The target is a bacterial DUF2283 domain-containing protein. Its site spans a set of strands carrying Tyr13, Ile32, His34, Glu45 and Leu47, bordered by charged loop residues (Glu8, Arg20, Glu29) and by Lys50 on a helix.

That numbering, like the nanobody binder's, runs sequentially along each chain. Computation alone supplied the structures and judged whether each change strengthened, weakened or preserved binding.

Target sequence: MKFTYDPEADAAYFRLSKTRPQAAVEVREGVILHVTEHDKIVGIEILDAKSRLPIPALMKSPVADGAHSH

Starting nanobody: AVQLQASGGGFVQPGGSLRLSCAASGFTSGIKAMGWFRQAPGKEREFVSAILWDSGKTYYADSVKGRFTISRDNSKNTVYLQMNSLRAEDTATYYCAASLPSTLFPGFYDYWGQGTQVTVSS

Folding the sequences together gives this model.
Amino acid sequence: MKFTYDPEADAAYFRLSKTRPQAAVEVREGVILHVTEHDKIVGIEILDAKSRLPIPALMKSPVADGAHSH
Amino acid sequence: AVQLQASGGGFVQPGGSLRLSCAASGFTSGIKAMGWFRQAPGKEREFVSAILWDSGKTYYADSVKGRFTISRDNSKNTVYLQMNSLRAEDTATYYCAASLPSTLFPGFYDYWGQGTQVTVSS
């Protein structure tokens, strides 16, 4: 599991699988499941993330994959 | 193939306004997000604004909130970016992009326009 945060978008992504998602489903406001064609959850995207998640703590975690997509 | 055509860039003084447009054509039925990213010389491309197609919800970078407004034309797969109160730091090439999944992460955007230049200088 890898964690990525984009400070410009204020969006967080939890990558649960290396498989590229085929679709995404917003299950509630700002909570998006990235899925394959067999409804496997391969990622979770959280919008407005700094108000919802402990971003500083997650960035210190072993699962963190960097603070910015570049 | 999806083709994105961005237009509306130009030269403007600080405090001025510009309106960018981006028309999507071709095979567009699967697109779930459209947005704007920008890149200044020597800097990384950064998120500006996006609209999620199914919900209609809009998102903005903190640096542009209150000044920029993204909108869409429901009949034409076109998005607009109204840029008000422009500042020198808004100078960049602005790229329209489209994504099959609903996302704000640029790595999931497979379709990119050629860009339009916005220059804000006194």
């Amino acid at each position: 599991m890898k964690f990525t945060y984009d400070p410009e978008a204020d969006a967080a992504y939890f990558r649960l699988s290396k498989t590229r998602p085929q679709a995404a489903v917003e299950v509630r406001e700002g909570v998006i499941l990235h899925v394959t064609e067999h409804d496997k959850i391969v990622g979770i995207e959280i919008l407005d993330a700094k108000s919802r998640l402990p971003i500083p703590a997650l960035m210190k975690s072993p699962v963190a994959d960097g603070a910015h997509s570049h | 193939a999806v083709q994105l055509q961005a237009s509306g860039g130009g030269f403007v003084q600080p405090g001025g306004s510009l309106r960018l447009s981006c028309a999507a054509s071709g095979f567009t039925s699967g697109i779930k997000a459209m947005g704007w990213f920008r890149q200044a010389p020597g800097k990384e491309r950064e998120f500006v604004s996006a609209i999620l197609w199914d919900s209609g919800k809009t998102y903005y970078a903190d640096s542009v909130k209150g000044r920029f407004t993204i909108s869409r034309d429901n009949s034409k797969n076109t998005v607009y970016l109204q840029m008000n109160s422009l500042r020198a730091e808004d100078t960049a090439t602005y790229y329209c992009a489209a994504s099959l999944p609903s996302t704000l992460f640029p790595g999931f955007y497979d379709y990119w326009g050629q860009g339009t230049q916005v220059t804000v200088s006194s």

## Design 1: K57F

Binder Lys57, in CDR2, lay against target Glu29. The K57F variant was predicted to bind far more weakly than the starting design. No reliable pose emerged, but a likely cost was replacing a positive charge with a nonpolar ring beside an acidic residue.

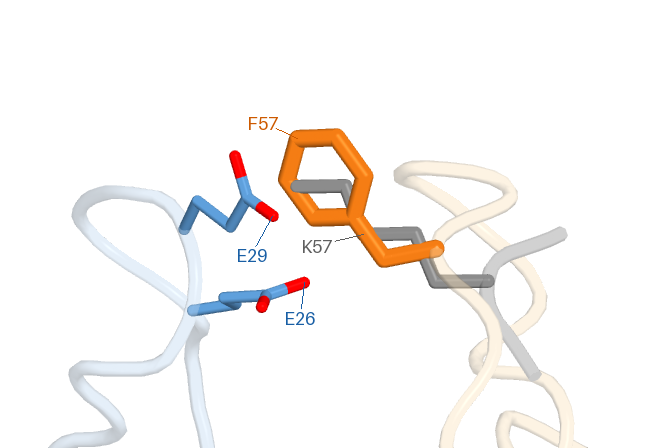
K57F near target Glu26 and Glu29, with the old side chain gray, the new one orange and target residues blue. These views use one predicted model apiece and draw its polar contacts as dashes; the discussion ignores those that don't recur across predictions.

## Design 2: Y59V/G107W

Binder Tyr59 in CDR2 rested on target Leu47, while Gly107 in CDR3 grazed target Arg20. Following Y59V/G107W, the target was expected to be bound less well than by the start. The new contacts were uncertain. Valine may have fallen short of the leucine, or tryptophan may have crowded the loop.

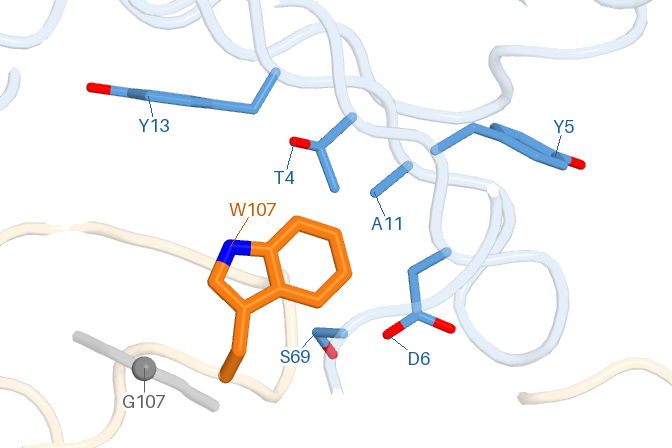
G107W laid onto the earlier pose, with target Thr4, Tyr5, Asp6 and Tyr13.

## Design 3: L52I/F105L

Leu52 in CDR2 brushed target Glu26, Ile32 and Leu47, and Phe105 in CDR3 covered target Thr4, Asp6, Ala11, Ala12, Tyr13 and Glu45. Owing to L52I/F105L, the modeled complex weakened relative to the start. Its geometry was unresolved, and the effect of branching nearer the backbone at 52 could not be separated from that of losing the ring at 105.

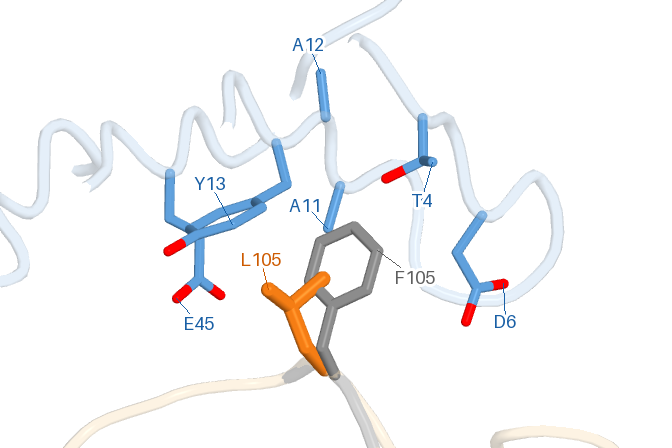
F105L with target Thr4, Asp6, Ala11, Ala12, Tyr13 and Glu45.

## Design 4: T103A

Thr103 in CDR3 formed a hydrogen bond with target Glu45. Modeling suggested that T103A greatly loosened binding compared with the start. The variant could not be placed with confidence. Alanine has no hydroxyl to offer the glutamate, so the lost bond was the probable cause.

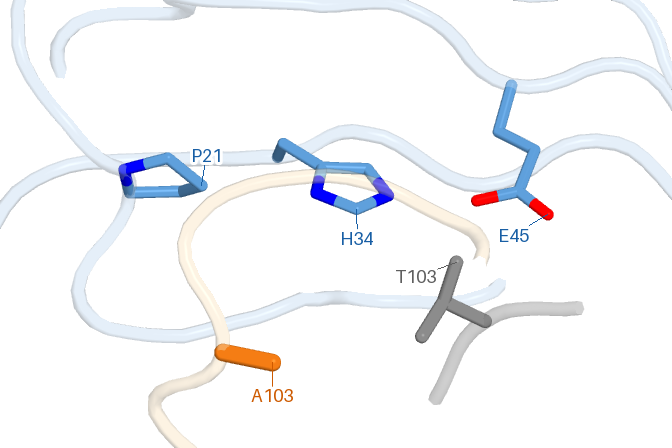
T103A laid onto the earlier pose, with target Pro21, His34 and Glu45.

## Design 5: F105W

This change enlarged binder Phe105, the ring lying over target Ala11, Tyr13 and their neighbors. With F105W, predicted binding went down from the starting level. No dependable contacts were obtained. Tryptophan kept the position aromatic, which suggested that its size or shape suited the patch poorly.

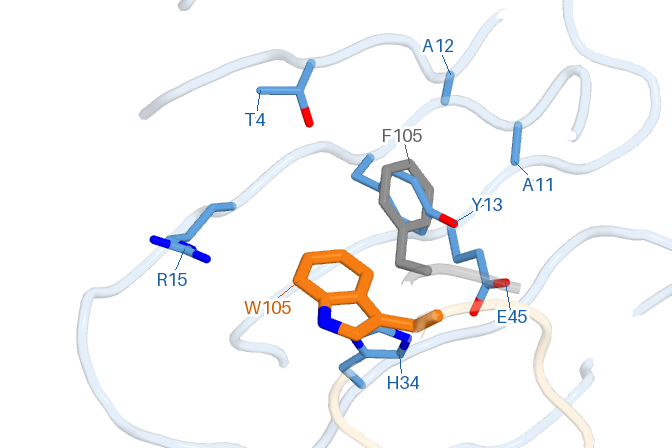
F105W with target residues including Ala11, Tyr13, Arg15, His34 and Glu45.

## Design 6: Y59R/F105L

Two binder rings were replaced: Tyr59, on target Leu47, and Phe105, on the patch around target Tyr13. Y59R/F105L was computed to be unfavorable for binding relative to the start. The pose remained uncertain. A charged arginine is a plausible mismatch for leucine, although neither change was tested alone.

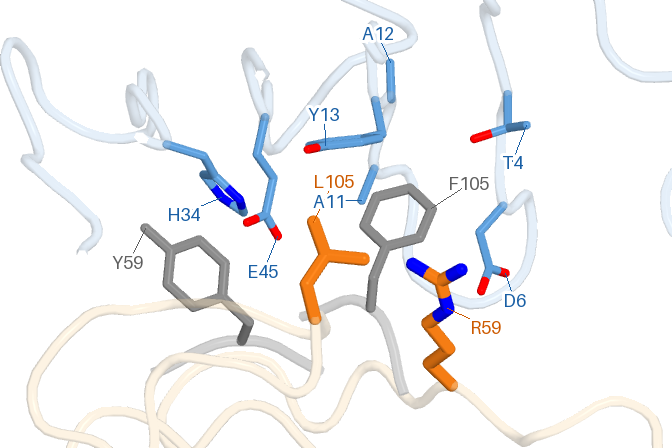
Y59R/F105L with target residues including Asp6, Tyr13, His34 and Glu45.

## Design 7: L104V

Leu104 in CDR3 nestled among target Ala9, Ala11 and Leu47, and its backbone hydrogen-bonded to target Glu45. The L104V variant's predicted binding was much weaker than that of the start. There was no trustworthy pose to inspect. Valine is also hydrophobic, but being shorter and branched near the backbone, it probably filled this space badly.

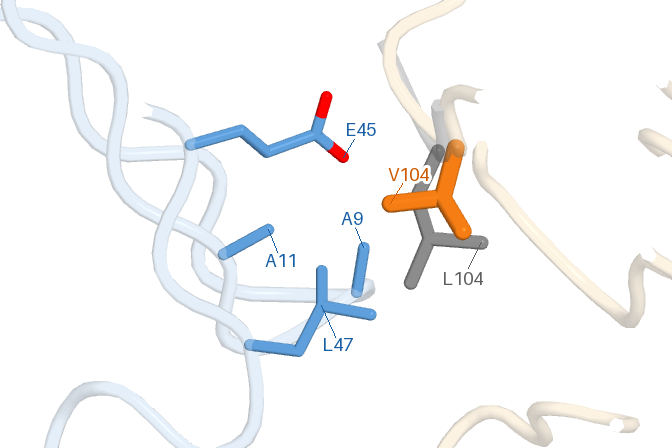
L104V with target Ala9, Ala11, Glu45 and Leu47.

## Design 8: Y59A

Binder Tyr59, which leaned on target Leu47, was cut back to a methyl group. After Y59A, the target was expected to be bound far less well than by the start. Although the arrangement was unresolved, this single change implicated the tyrosine side chain, presumably for the broad surface it offered the leucine.

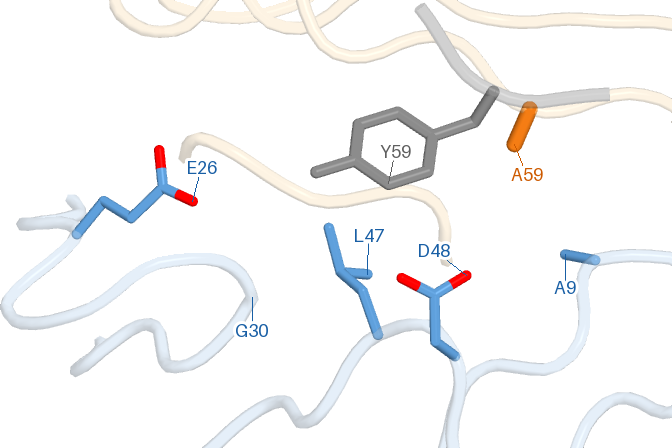
Y59A with target Ala9, Glu26, Gly30, Leu47 and Asp48.

## Design 9: G107L/D110K

In CDR3, Gly107 lightly touched target Arg20, and Asp110 formed a salt bridge with it. With G107L/D110K, the computed complex weakened sharply against the start. No pose was convincing. Lysine could have repelled the arginine, and leucine could have strained a loop shaped around glycine, but the pair did not distinguish these explanations.

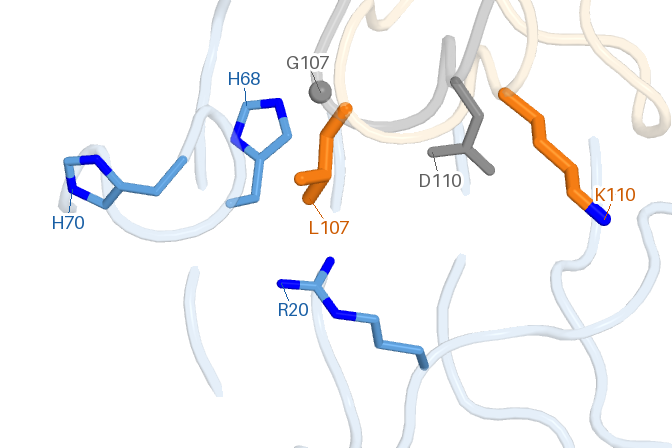
G107L/D110K with target Arg20, His68 and His70.

## Design 10: D110Q

Binder Asp110, the partner of target Arg20, was made a neutral amide. The model suggested that D110Q left binding about where it started. Gln110 made no steady target contact, and binder Phe105 lost touch with target Thr4. The salt bridge apparently contributed little, as is common for ion pairs exposed to water. No change had yet been kept, so the start remained the best design so far.

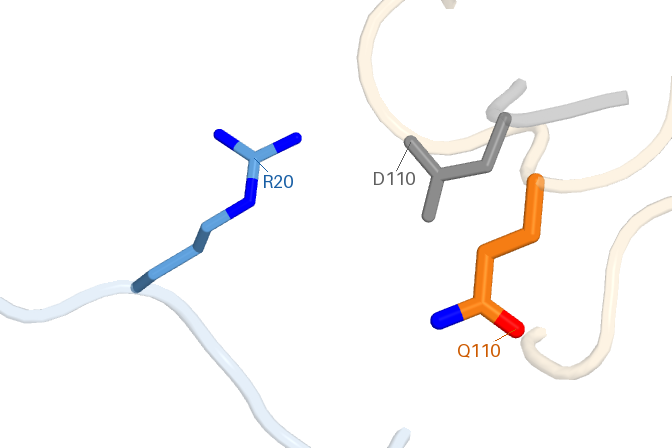
D110Q with target Arg20.

## Design 11: S102T

Ser102 in CDR3 made only glancing contact with target Ala24, Ile32, His34 and Glu45. With S102T, predicted binding went up by a large margin over the start. Thr102 settled against target Ile32, suggesting that the added methyl supplied nonpolar contact without sacrificing the hydroxyl. Its branching may also have steadied the loop. S102T was carried forward.

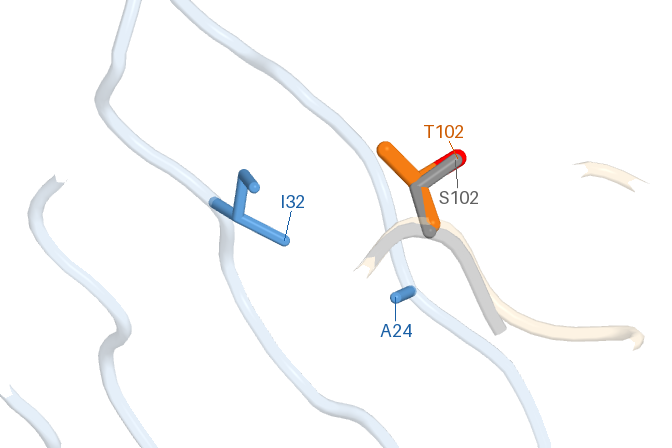
S102T with target Ala24 and Ile32.

## Design 12: K57G/F105A

This design removed the side chain of binder Lys57, beside target Glu29, and the ring of binder Phe105, over the target's Tyr13 patch. K57G/F105A was predicted to be strongly unfavorable compared with the best design so far. No reliable structure resulted. Lost charge attraction, lost packing or both could have been responsible.

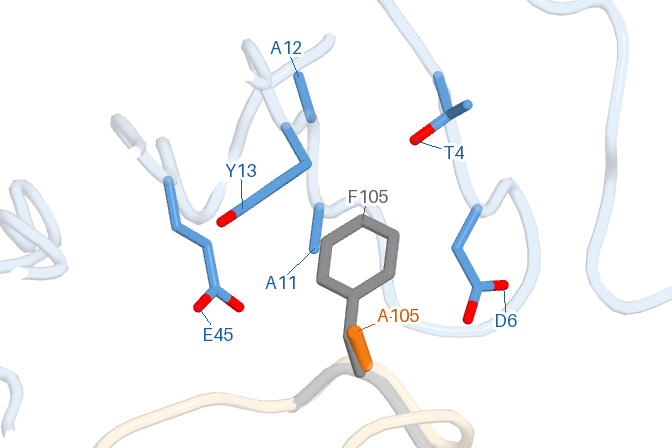
F105A with target Thr4, Asp6, Ala11, Ala12, Tyr13 and Glu45.

## Design 13: L52F

Binder Leu52 only skimmed target Glu26 and Leu47. The L52F variant's computed binding was on par with that of the best design so far. Phe52 reached target Ile32 and Leu47, a chemically suitable surface, so the contacts did not explain the absence of a gain. The S102T design stayed in place.

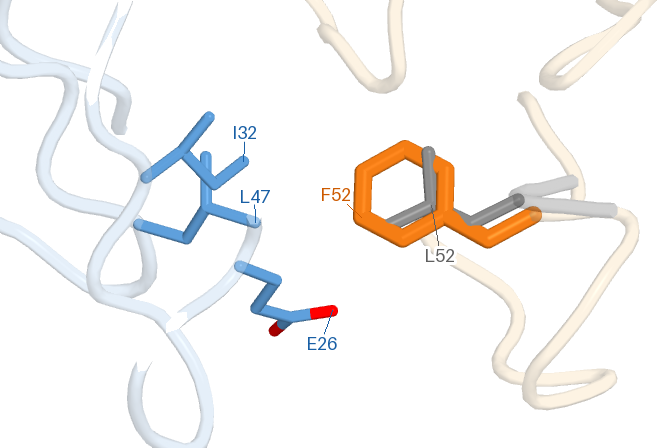
L52F with target Glu26, Ile32 and Leu47.

## Design 14: F108I

Phe108 in CDR3 sat against target Tyr13, Pro21 and His34. Following F108I, the target was expected to be held far more weakly than by the best design so far. The variant's placement was uncertain. These ring-bearing target residues probably matched a flat aromatic face better than a compact, branched side chain.

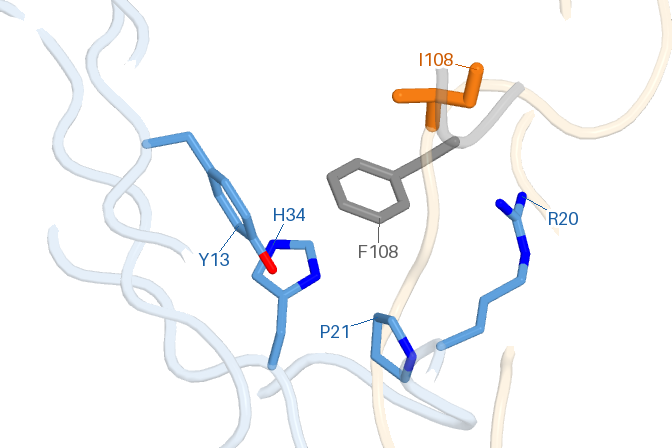
F108I laid onto the earlier pose, with target Tyr13, Arg20, Pro21 and His34.

## Design 15: L52F/G107Q

In the S102T design, binder Leu52 grazed target Glu26 and Leu47, and the backbone of binder Gly107 hydrogen-bonded to target Arg20. Owing to L52F/G107Q, the modeled complex strengthened, and both changes were kept.

Phe52 again met target Ile32 and Leu47, while Gln107 preserved the backbone bond. In the framework, Asp62 gained a backbone-to-backbone hydrogen bond with target Glu8, and Phe47 lost contact with that glutamate. Since L52F alone had been neutral, the gain pointed to G107Q, at least alongside Phe52. Glutamine added no contact of its own, but may have made the loop less flexible.

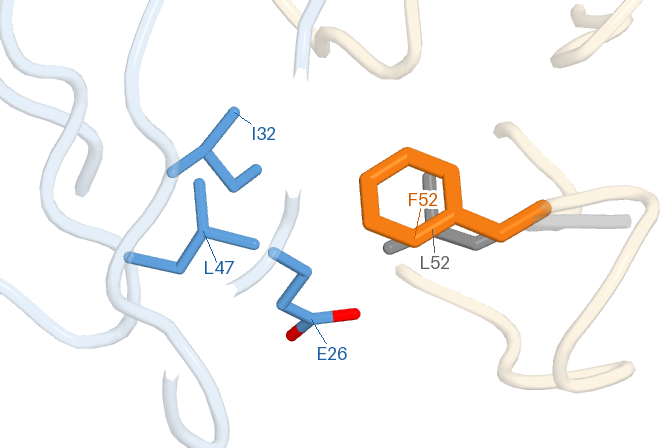
L52F beside target Glu26, Ile32 and Leu47.

## Design 16: T102S/F108E

Binder Thr102 now only brushed target Ala24, Ile32, His34 and Glu45, while binder Phe108 still engaged target Tyr13, Pro21 and His34. With T102S/F108E, predicted binding fell far below that of the best design so far. The pose was unresolved. Both changes were plausible causes, since one reversed an earlier gain and the other put a carboxylate where a ring had fitted.

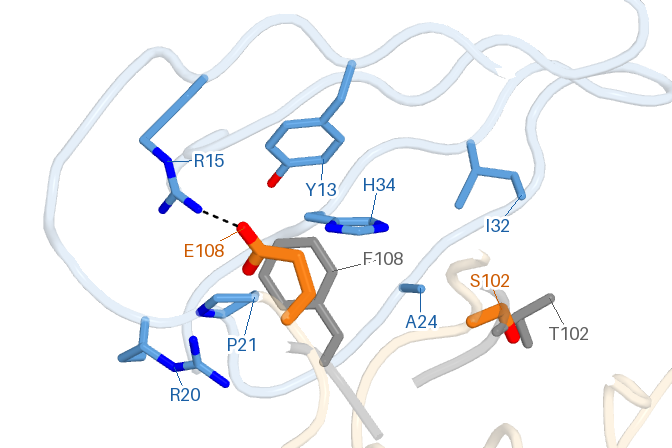
T102S/F108E with target residues including Tyr13, Pro21, Ile32 and His34.

## Design 17: P101L/F105L

In CDR3, Pro101 scarcely reached target Ala23 and Ala24, and Phe105 covered target Asp6, Ala11, Ala12, Tyr13 and Glu45. P101L/F105L was computed to be favorable for binding relative to the best design so far, and both changes were carried forward.

Leu101 lay against target Pro21, Ala23 and Ala24, whereas Leu105 retained only target Tyr13 and Glu45. Framework Glu46 and Phe47 gained contact with target Glu8, and binder Asp62 lost its backbone bond there. Because F105L had appeared in two unfavorable pairs, the added hydrophobic contact at 101 was a tempting explanation, but no variant isolated it.

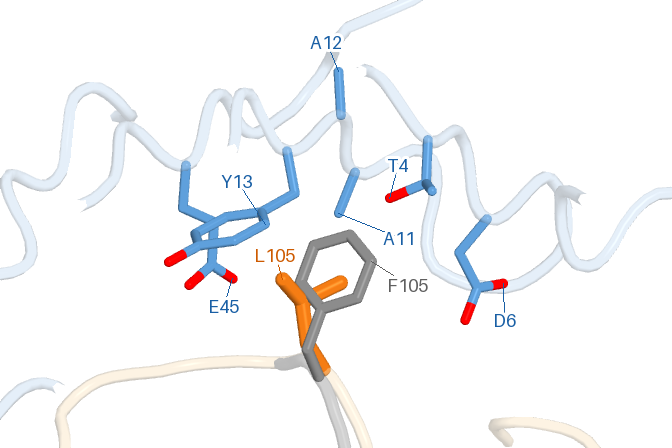
F105L beside target Thr4, Asp6, Ala11, Ala12, Tyr13 and Glu45.

## Design 18: F52G/F108N

Binder Phe52 rested on target Ile32 and Leu47, and binder Phe108 on target Tyr13, Pro21 and His34. The modeled complex suggested that F52G/F108N greatly loosened binding versus the best design so far. The nanobody took a different pose, with Gly52 making no lasting contact and Asn108 hydrogen-bonding to target Thr4. That polar contact apparently could not replace the lost packing, and neither change was kept.

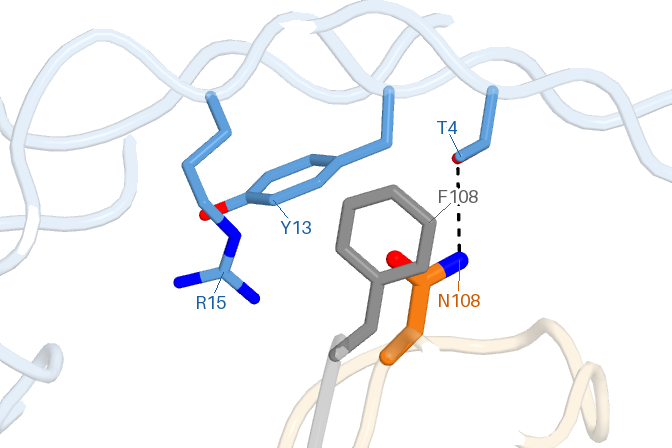
F108N with target Thr4, Tyr13 and Arg15, the old binder laid onto the new pose.

## Final design

The best design overall was design 17, which carried L52F/P101L/S102T/F105L/G107Q. It had a confidently modeled interface and was predicted to bind far better than the start.

Final sequence: AVQLQASGGGFVQPGGSLRLSCAASGFTSGIKAMGWFRQAPGKEREFVSAIFWDSGKTYYADSVKGRFTISRDNSKNTVYLQMNSLRAEDTATYYCAASLLTTLLPQFYDYWGQGTQVTVSS

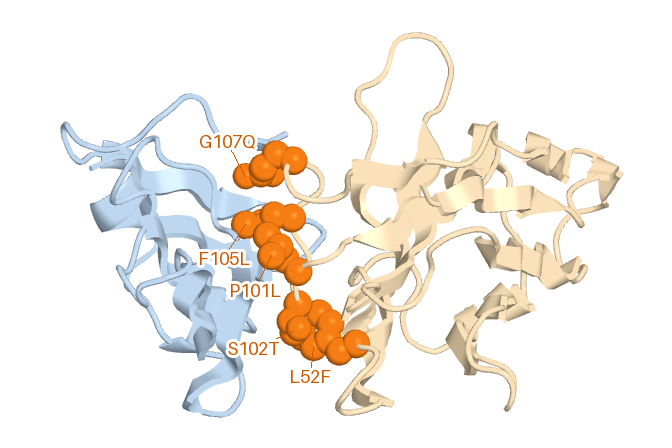
The final complex, with the target pale blue, the binder pale orange and side chains that differ from the start as orange spheres.

## What this target wants from a binder

The predictions favored a largely hydrophobic CDR3 held to target Glu45 by hydrogen bonds from Thr103 and the Leu104 backbone. Single changes supported threonine at binder positions 102 and 103, leucine's reach at 104 toward target Ala9 and Leu47, and an aromatic ring at 108 against target Tyr13, Pro21 and His34. Binder Leu101 and Leu105 were favored as a pair, and Gln107 in the company of Phe52.

In CDR2, the models preferred tyrosine at 59 over target Leu47 and a positive lysine at 57, which formed a salt bridge with target Glu29 in the final complex. Framework Phe47 and Ala61 met the target's Glu8 loop, and framework Asp62 paired with target Lys50, though none of these was varied. The salt bridge from binder Asp110 to target Arg20 appeared dispensable.

The predictions argued against shrinking binder residues 59 or 104, removing the hydroxyl at 103 or the ring at 108, trading Lys57 for a nonpolar ring, and enlarging 105 to tryptophan.